# Reading a nanobody's interface with a bacterial thioesterase family protein

The starting design is a 125-residue nanobody with no reliably predicted seat on its target, a bacterial thioesterase family protein. All structures and binding effects here come from computation, not measurement.

Target sequence: MNRIEAIKNNPSIDVETVIELIDTLYDYHPVDFKNGEVSNAAGTNDITCKLFAFAKLNDFTQEQTLACFGHYYQDVLNTPDADDHQNIRNFMQHSWGGVSFSGTALTEK

Starting nanobody: DVQLVESGGGLVNPGGSLRLSCAASGRTRFRGGMGWFRQAPGKEREFVVAILLGGTIKDAVSLEGRFTISRDNAKNTVYLQINSLRPEDTAVYYCASSNSLETDSLRRPESYDYWGQGTLVTVSS

In silico complex, binder last:
Amino acid sequence: MNRIEAIKNNPSIDVETVIELIDTLYDYHPVDFKNGEVSNAAGTNDITCKLFAFAKLNDFTQEQTLACFGHYYQDVLNTPDADDHQNIRNFMQHSWGGVSFSGTALTEK
Amino acid sequence: DVQLVESGGGLVNPGGSLRLSCAASGRTRFRGGMGWFRQAPGKEREFVVAILLGGTIKDAVSLEGRFTISRDNAKNTVYLQINSLRPEDTAVYYCASSNSLETDSLRRPESYDYWGQGTLVTVSS
Repeated sequence: MNRIEAIKNNPSIDVETVIELIDTLYDYHPVDFKNGEVSNAAGTNDITCKLFAFAKLNDFTQEQTLACFGHYYQDVLNTPDADDHQNIRNFMQHSWGGVSFSGTALTEK
Repeated sequence: DVQLVESGGGLVNPGGSLRLSCAASGRTRFRGGMGWFRQAPGKEREFVVAILLGGTIKDAVSLEGRFTISRDNAKNTVYLQINSLRPEDTAVYYCASSNSLETDSLRRPESYDYWGQGTLVTVSS
């Protein structure tokens, strides 16, 4: 729990560090999920699936969740007209209201 | 830009082992998916193994676990350990890097943004 709160308050966190913590705390089960206009089939975007599920379970805000993407989020901010990283770009636009999962992606160990 | 430099290729005897290295430089903070491919003369480039951002490994089932990838984040280097070498493993081995967060695409060469120049592995007959 304390490590999760430390991540919430660390805007400079590296995405690899967040994923390592998620894999330490949870068992991952690939599921379909939607994010704004992006439909993600189970197993195609596991990093994004883990991050969104973890952030939702732990009540992260939109901005706290975006910060967990680390350098990918910074790249998106620096390229506002690009069309890569659509899950990050859609989450910036639609926030949690656009996110839904077909099942439970993370269960406690 | 990310620059990838492979090393460790050479001539080896059947049954031997070899460790290839791939040093990444340039944008060293970008540690997306890293993969190894190989291309034998007259054949298409073949997926060998990849390591994803979170450490998950995807390998080619047909290679029977003889190829193991590992990563040293402090050196920005990935390694390919090749065991029980066979003459059919003779090929140019390429390291590649992807900026994508898509995990199932890393078996395809089209999904990689940066490629090394390759290192030749020759297994004597």

Numbering runs sequentially along each chain, not by an antibody scheme. Substitutions are always in the nanobody, and each variant is built on and compared with the running best.

## The CDR loops

Do L53->I in CDR2 and S100->G, L101->H and T103->V in CDR3, all at positions without established contacts, loosen the hold on the target?

Prediction: Yes, the hold is reduced. The variant also lacks a dependable pose, so no contact explains the drop.

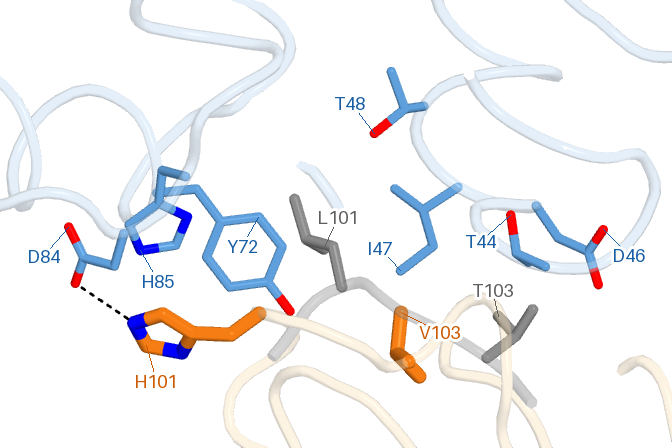
L101->H and T103->V with target T44, D46, I47 and Y72, showing old side chains in gray, new ones in orange and target residues in blue. In every panel, a dashed line is a polar contact in that particular model; the text goes by what most predictions agree on, which may be fewer bonds.

Does D104->G, removing a CDR3 acid with no known partner, give the target a stronger binder?

Prediction: No, a weaker one. Glycine may make the loop floppier, but placement stays too uncertain to tell.

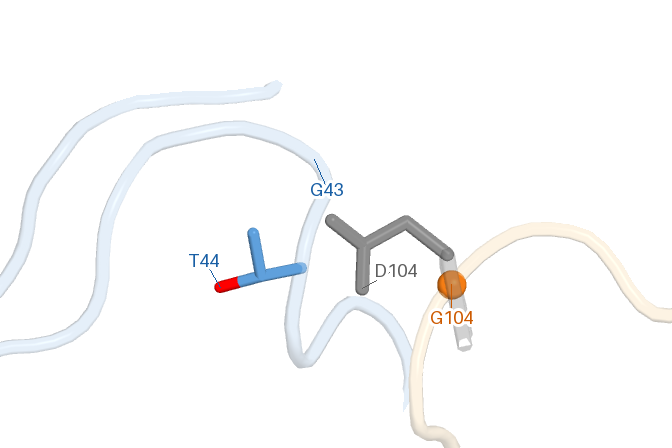
D104->G with target G43 and T44.

What follows from G32->R in CDR1 with L101->M in CDR3, where neither original residue has a defined contact?

Prediction: Reduced binding. No clear pose emerges to show what the longer side chains do.

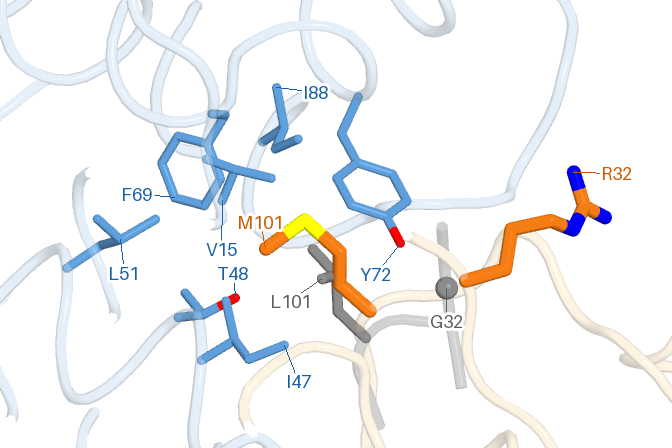
L101->M and G32->R with target V15, I47, F69 and Y72.

Do F30->L, L53->R, S100->R and T103->N, spread over the still unplaced CDRs, improve affinity?

Prediction: No, affinity is poorer. The added positive charge comes with no trustworthy pose, and the cause is unresolved.

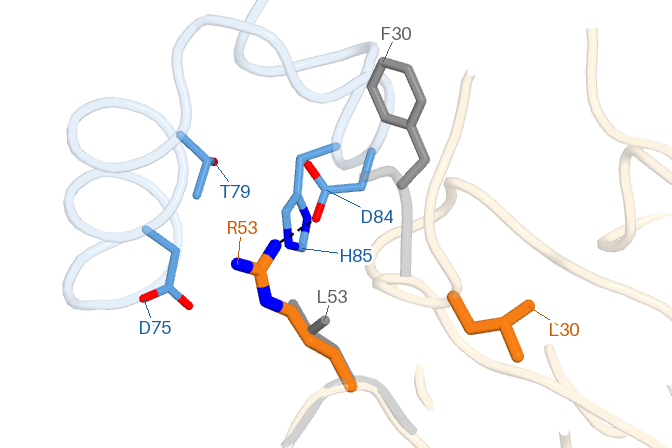
L53->R and F30->L with target D75, T79, D84 and H85, the old binder overlaid on the new pose.

Should I prioritize G32->L, which gives a side chain to a CDR1 glycine with no assigned contact?

Prediction: Yes, binding rises greatly, and this becomes the running best. The nanobody now has a defined seat, with L32 against target E16, I47 and Y72. Leucine probably covers the nonpolar surface of I47 and Y72, and replacing glycine may also steady the loop.

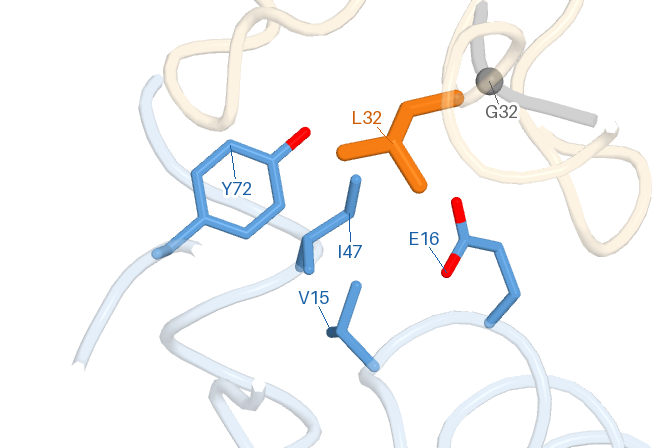
G32->L with target V15, E16, I47 and Y72, the old binder overlaid on the new pose.

## Around the target's G43 to I47 stretch

F30 grazes target E16. T103 hydrogen-bonds to the backbone of target G43, T44 and D46 and to the D46 side chain, while resting against D46 and I47. Are F30->R and T103->D harmful or helpful?

Prediction: Very harmful, and the pose becomes uncertain. Arginine replaces an aromatic ring and aspartate gives up a hydroxyl group, but their effects cannot be separated here.

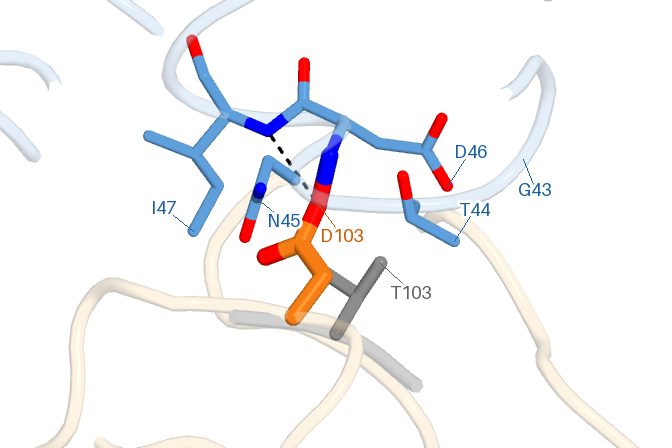
T103->D with target G43 through I47.

L32 lies against target E16, I47 and Y72, while K58 in CDR2 forms a salt bridge with D46 and a hydrogen bond to the G43 backbone. E102 brushes T44 and N45, and D104 rests on T44, bonded backbone to backbone. Do L32->I, K58->S, E102->N and D104->N weaken the hold?

Prediction: Yes, it weakens. N102 and N104 preserve their predecessors' contacts, and binder L52 gains one with I47. However, I32 loses E16, S58 has no stable partner, and T103 loses several hydrogen bonds. Losing the lysine's charge pairing is a plausible contributor.

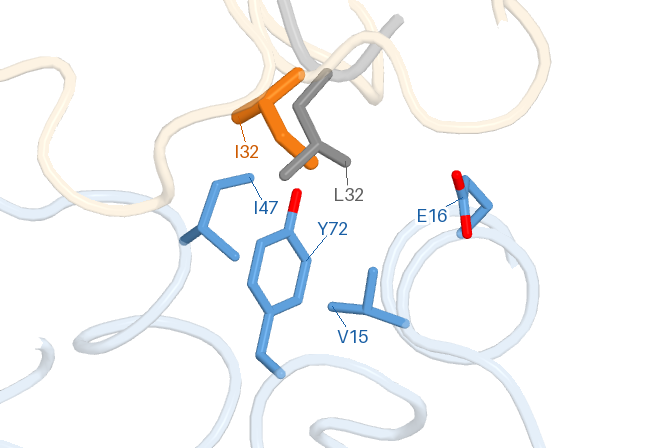
L32->I with target V15, E16, I47 and Y72.

N99 bonds through its backbone to target Y72, S100 skims I47, and T103 and D104 grip the stretch around T44. Do N99->S, S100->H, T103->Y and D104->T make a stronger partner?

Prediction: No, a far weaker one, with no settled pose. Tyrosine may be too bulky for the close fit at 103, though it is not tested alone.

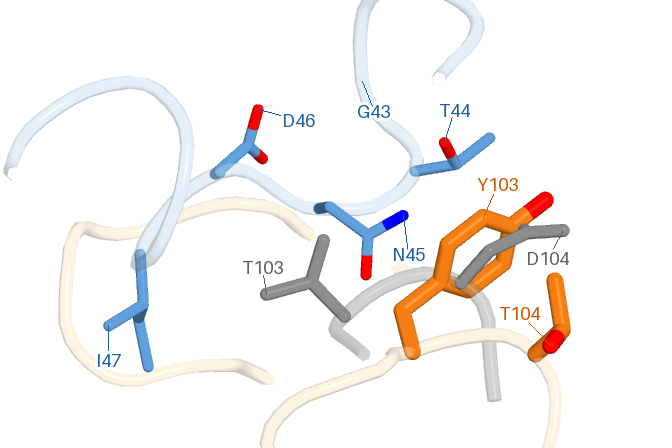
T103->Y and D104->T with target G43 through I47.

F30 grazes target E16, T56 in CDR2 lightly meets D46 and K50, T103 bonds along G43, T44 and D46, and S111 has no lasting contact. What is the consequence of F30->Y, T56->I, T103->D and S111->G?

Prediction: Enhanced binding, and all are carried forward. I56 settles against target Y28 and D46, plausibly adding nonpolar contact, while Y30 still only grazes E16 and G111 stays free. D103 lies along T44 to D46 and bonds to the T44 and D46 backbone, despite the nearby like charge of D46. Binder N99 gains packing against Y72, and D104 loses its backbone bond. Aspartate at 103 is therefore tolerated, which casts suspicion on F30->R in the earlier pairing.

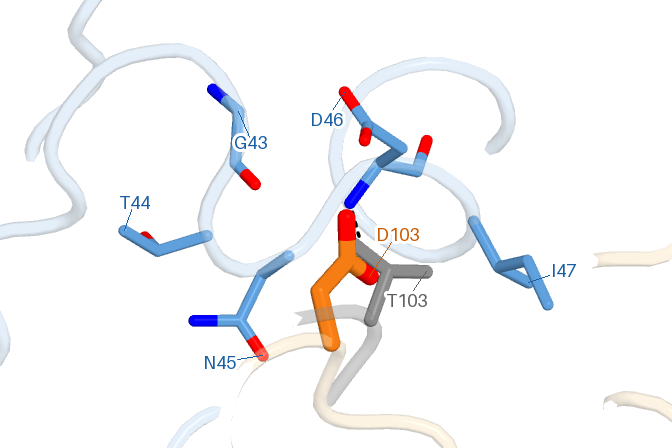
T103->D with target G43 through I47.

## The H71 and Y72 patch and neighbouring helices

N99 rests on target Y72 and bonds to it through its backbone, while E102 skims T44 and N45. Do N99->D and E102->N give better affinity?

Prediction: Yes, better affinity, making this the running best. D99 keeps the backbone bond and both touches and hydrogen-bonds to H71 and Y72, while N102 remains peripheral. Binder R29 gains a salt bridge with target D75, although L32 leaves E16 and Y72. The new polar contacts may help, as may removing an acid at 102 near an acidic surface.

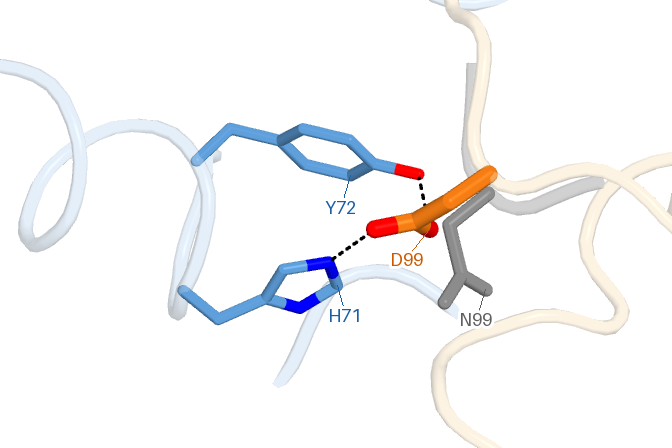
N99->D with target H71 and Y72.

L53 contacts target E16 and I19, D99 bonds to H71 and Y72, L101 nestles against I47, F69 and Y72, and D103 follows G43 to D46. Should I prioritize L53->K, D99->H, L101->K and D103->S?

Prediction: No, binding falls steeply and the pose is no longer dependable. Putting charged lysines on largely nonpolar patches is a likely cost, although the other substitutions may contribute.

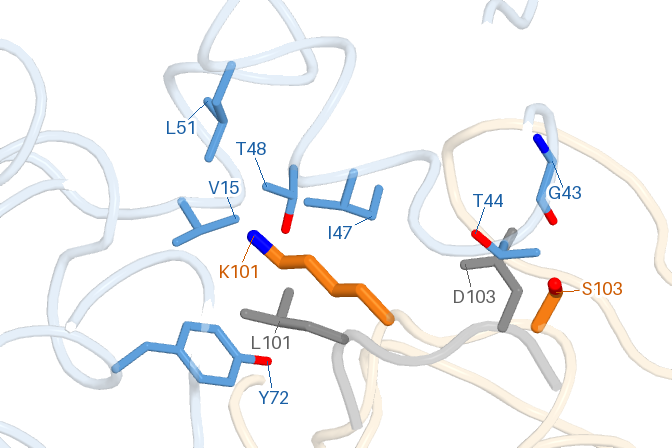
L101->K and D103->S with target T44, I47, L51 and Y72, the variant overlaid on the earlier design's pose.

L32 touches target I47, I56 meets Y28 and D46, D99 holds H71 and Y72, and N102 brushes T44 and N45. Do L32->Y, I56->E, D99->Q and N102->T harm or help the complex?

Prediction: They harm it badly, leaving its arrangement uncertain. Y32 could crowd the interface, E56 could repel D46, and Q99 could overreach its partners.

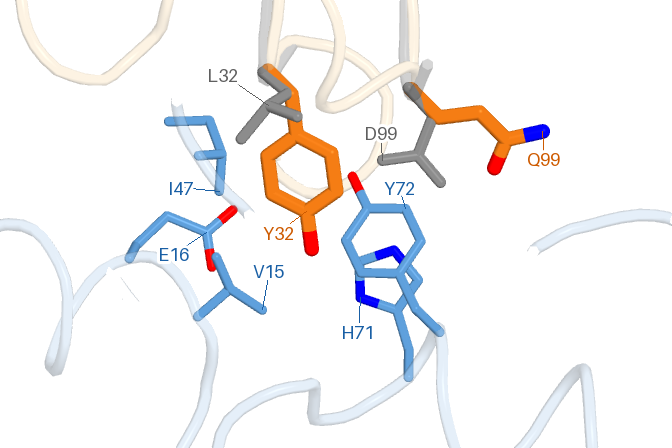
L32->Y and D99->Q with target E16, I47, H71 and Y72, the variant overlaid on the earlier design's pose.

L32 rests on target I47, G54 in CDR2 grazes D23 and K50, K58 binds G43 and D46, and N102 skims T44 and N45. Do L32->I, G54->Y, K58->F and N102->S reduce the hold?

Prediction: Yes, sharply, and no reliable pose remains. Phenylalanine cannot supply the lysine's salt bridge, and tyrosine may not fit where glycine sits.

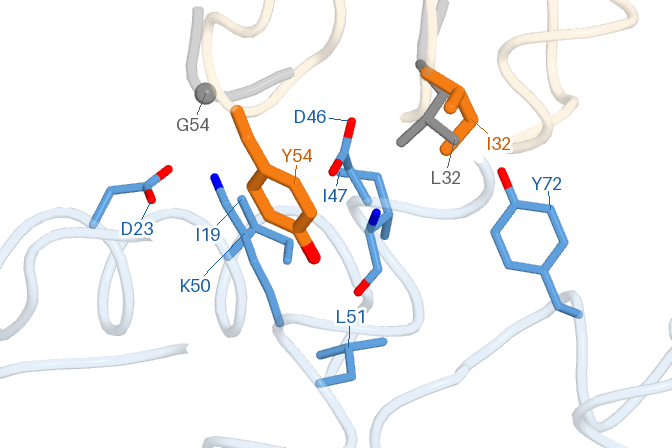
G54->Y and L32->I with target I19, D23, I47 and K50, the variant overlaid on the earlier design's pose.

L53 lies against target E16 and I19, I56 against Y28 and D46, and D99 against H71 and Y72, while D104 just reaches T44. Do L53->F, I56->L, D99->Y and D104->Q offer a stronger partner?

Prediction: No, a much weaker one that cannot be placed with confidence. The rings at 53 and 99 may be too large for their sites.

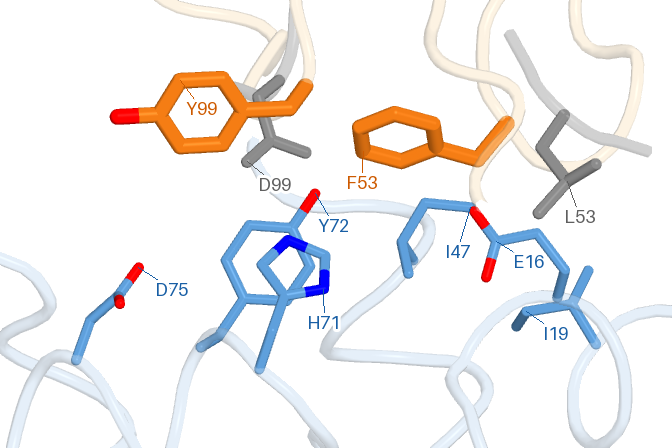
L53->F and D99->Y with target E16, I19, H71 and Y72, the variant overlaid on the earlier design's pose.

## CDR3 beside T44 and Y72

D103 runs along target G43 to D46, bonding to the T44 and D46 backbone. What does D103->E do to binding?

Prediction: Binding is greatly reduced. E103 stays near the like-charged D46 and keeps that backbone bond, but loses G43 and the bond to T44. Elsewhere, I56 leaves Y28, D99 no longer presses against H71, and L32 trades I47 for Y72. Since the charge is unchanged, the extra methylene probably disturbs a tight fit.

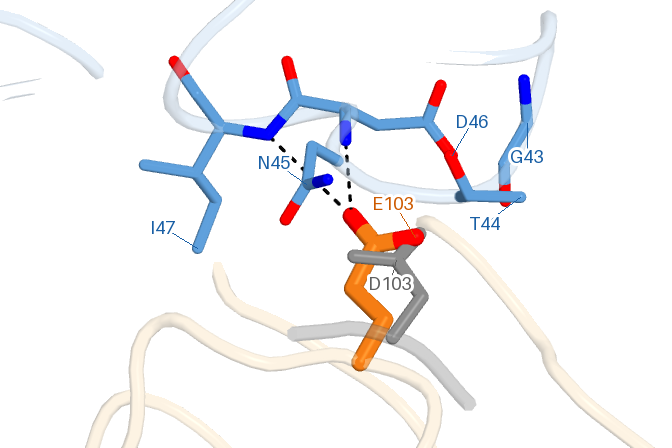
D103->E with target G43 through I47.

Does D104->Q, at a residue only just reaching target T44, improve affinity?

Prediction: No, affinity is about equal, so the running best stands. Q104 meets T44 more fully while L32 loses I47, changes that may offset each other.

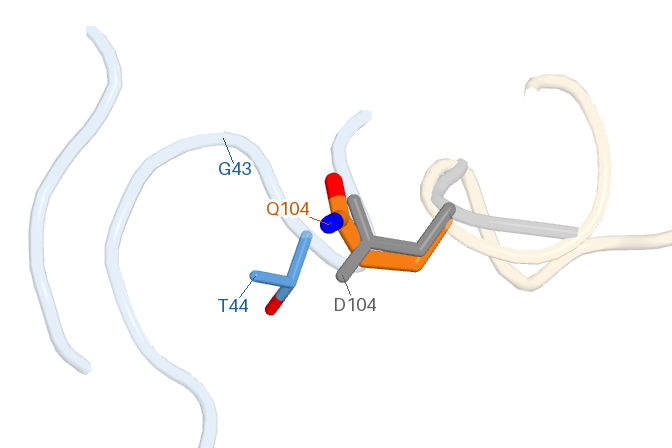
D104->Q with target G43 and T44.

L32 touches target I47, D99 bonds to H71 and Y72, D104 grazes T44, and R107 in CDR3 has no steady partner. Should I prioritize L32->A, D99->N, D104->Q and R107->Y?

Prediction: Yes, binding rises, and all are kept. A32 lightly meets I47 and Y72, N99 retains the hydrogen bonds but not the packing against H71, Q104 rests on T44, and Y107 makes no lasting contact. These contacts do not clearly explain the gain. They do suggest that neither leucine at 32 nor a charge at 99 is essential in this setting.

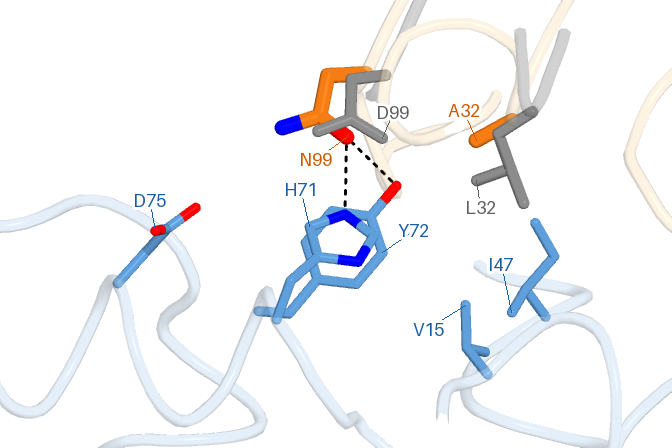
D99->N and L32->A with target I47, H71, Y72 and D75.

## What the target favors

That last variant is the overall best, with a confidently modelled interface and far better predicted binding than the start.

Final nanobody: DVQLVESGGGLVNPGGSLRLSCAASGRTRYRAGMGWFRQAPGKEREFVVAILLGGIIKDAVSLEGRFTISRDNAKNTVYLQINSLRPEDTAVYYCASSNSLNDQSLYRPEGYDYWGQGTLVTVSS

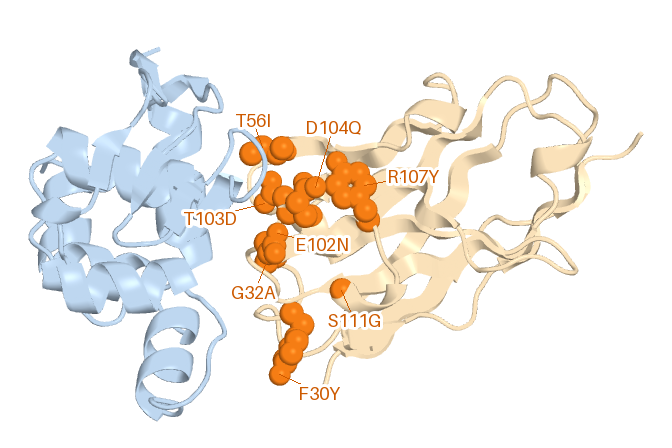
The final complex, with the target pale blue, the binder pale orange and side chains that differ from the start as orange spheres.

The predictions favor aliphatic side chains on the target's nonpolar patches: binder L101 against I47, F69 and Y72, L53 against V15, E16 and I19, and I56 against Y28, D46 and K50. Position 32 does well with leucine or, in the final context, alanine.

Polar contacts surround this core. The models favor asparagine or aspartate at 99 for bonding to target H71 and Y72, with binder R29 also resting against H71. K58 pairs with target D46 and the G43 backbone. Position 103 suits a short residue, aspartate or threonine, that can follow the backbone around T44, where Q104 also sits.

The clearest thing to avoid is lengthening D103 to glutamate. Other warnings are less certain because they come from combined substitutions: removing K58, putting charges at 30, 32, 53, 56 or 101, and adding aromatic bulk at 32, 53, 54, 99 or 103 all accompany poorer predicted binding.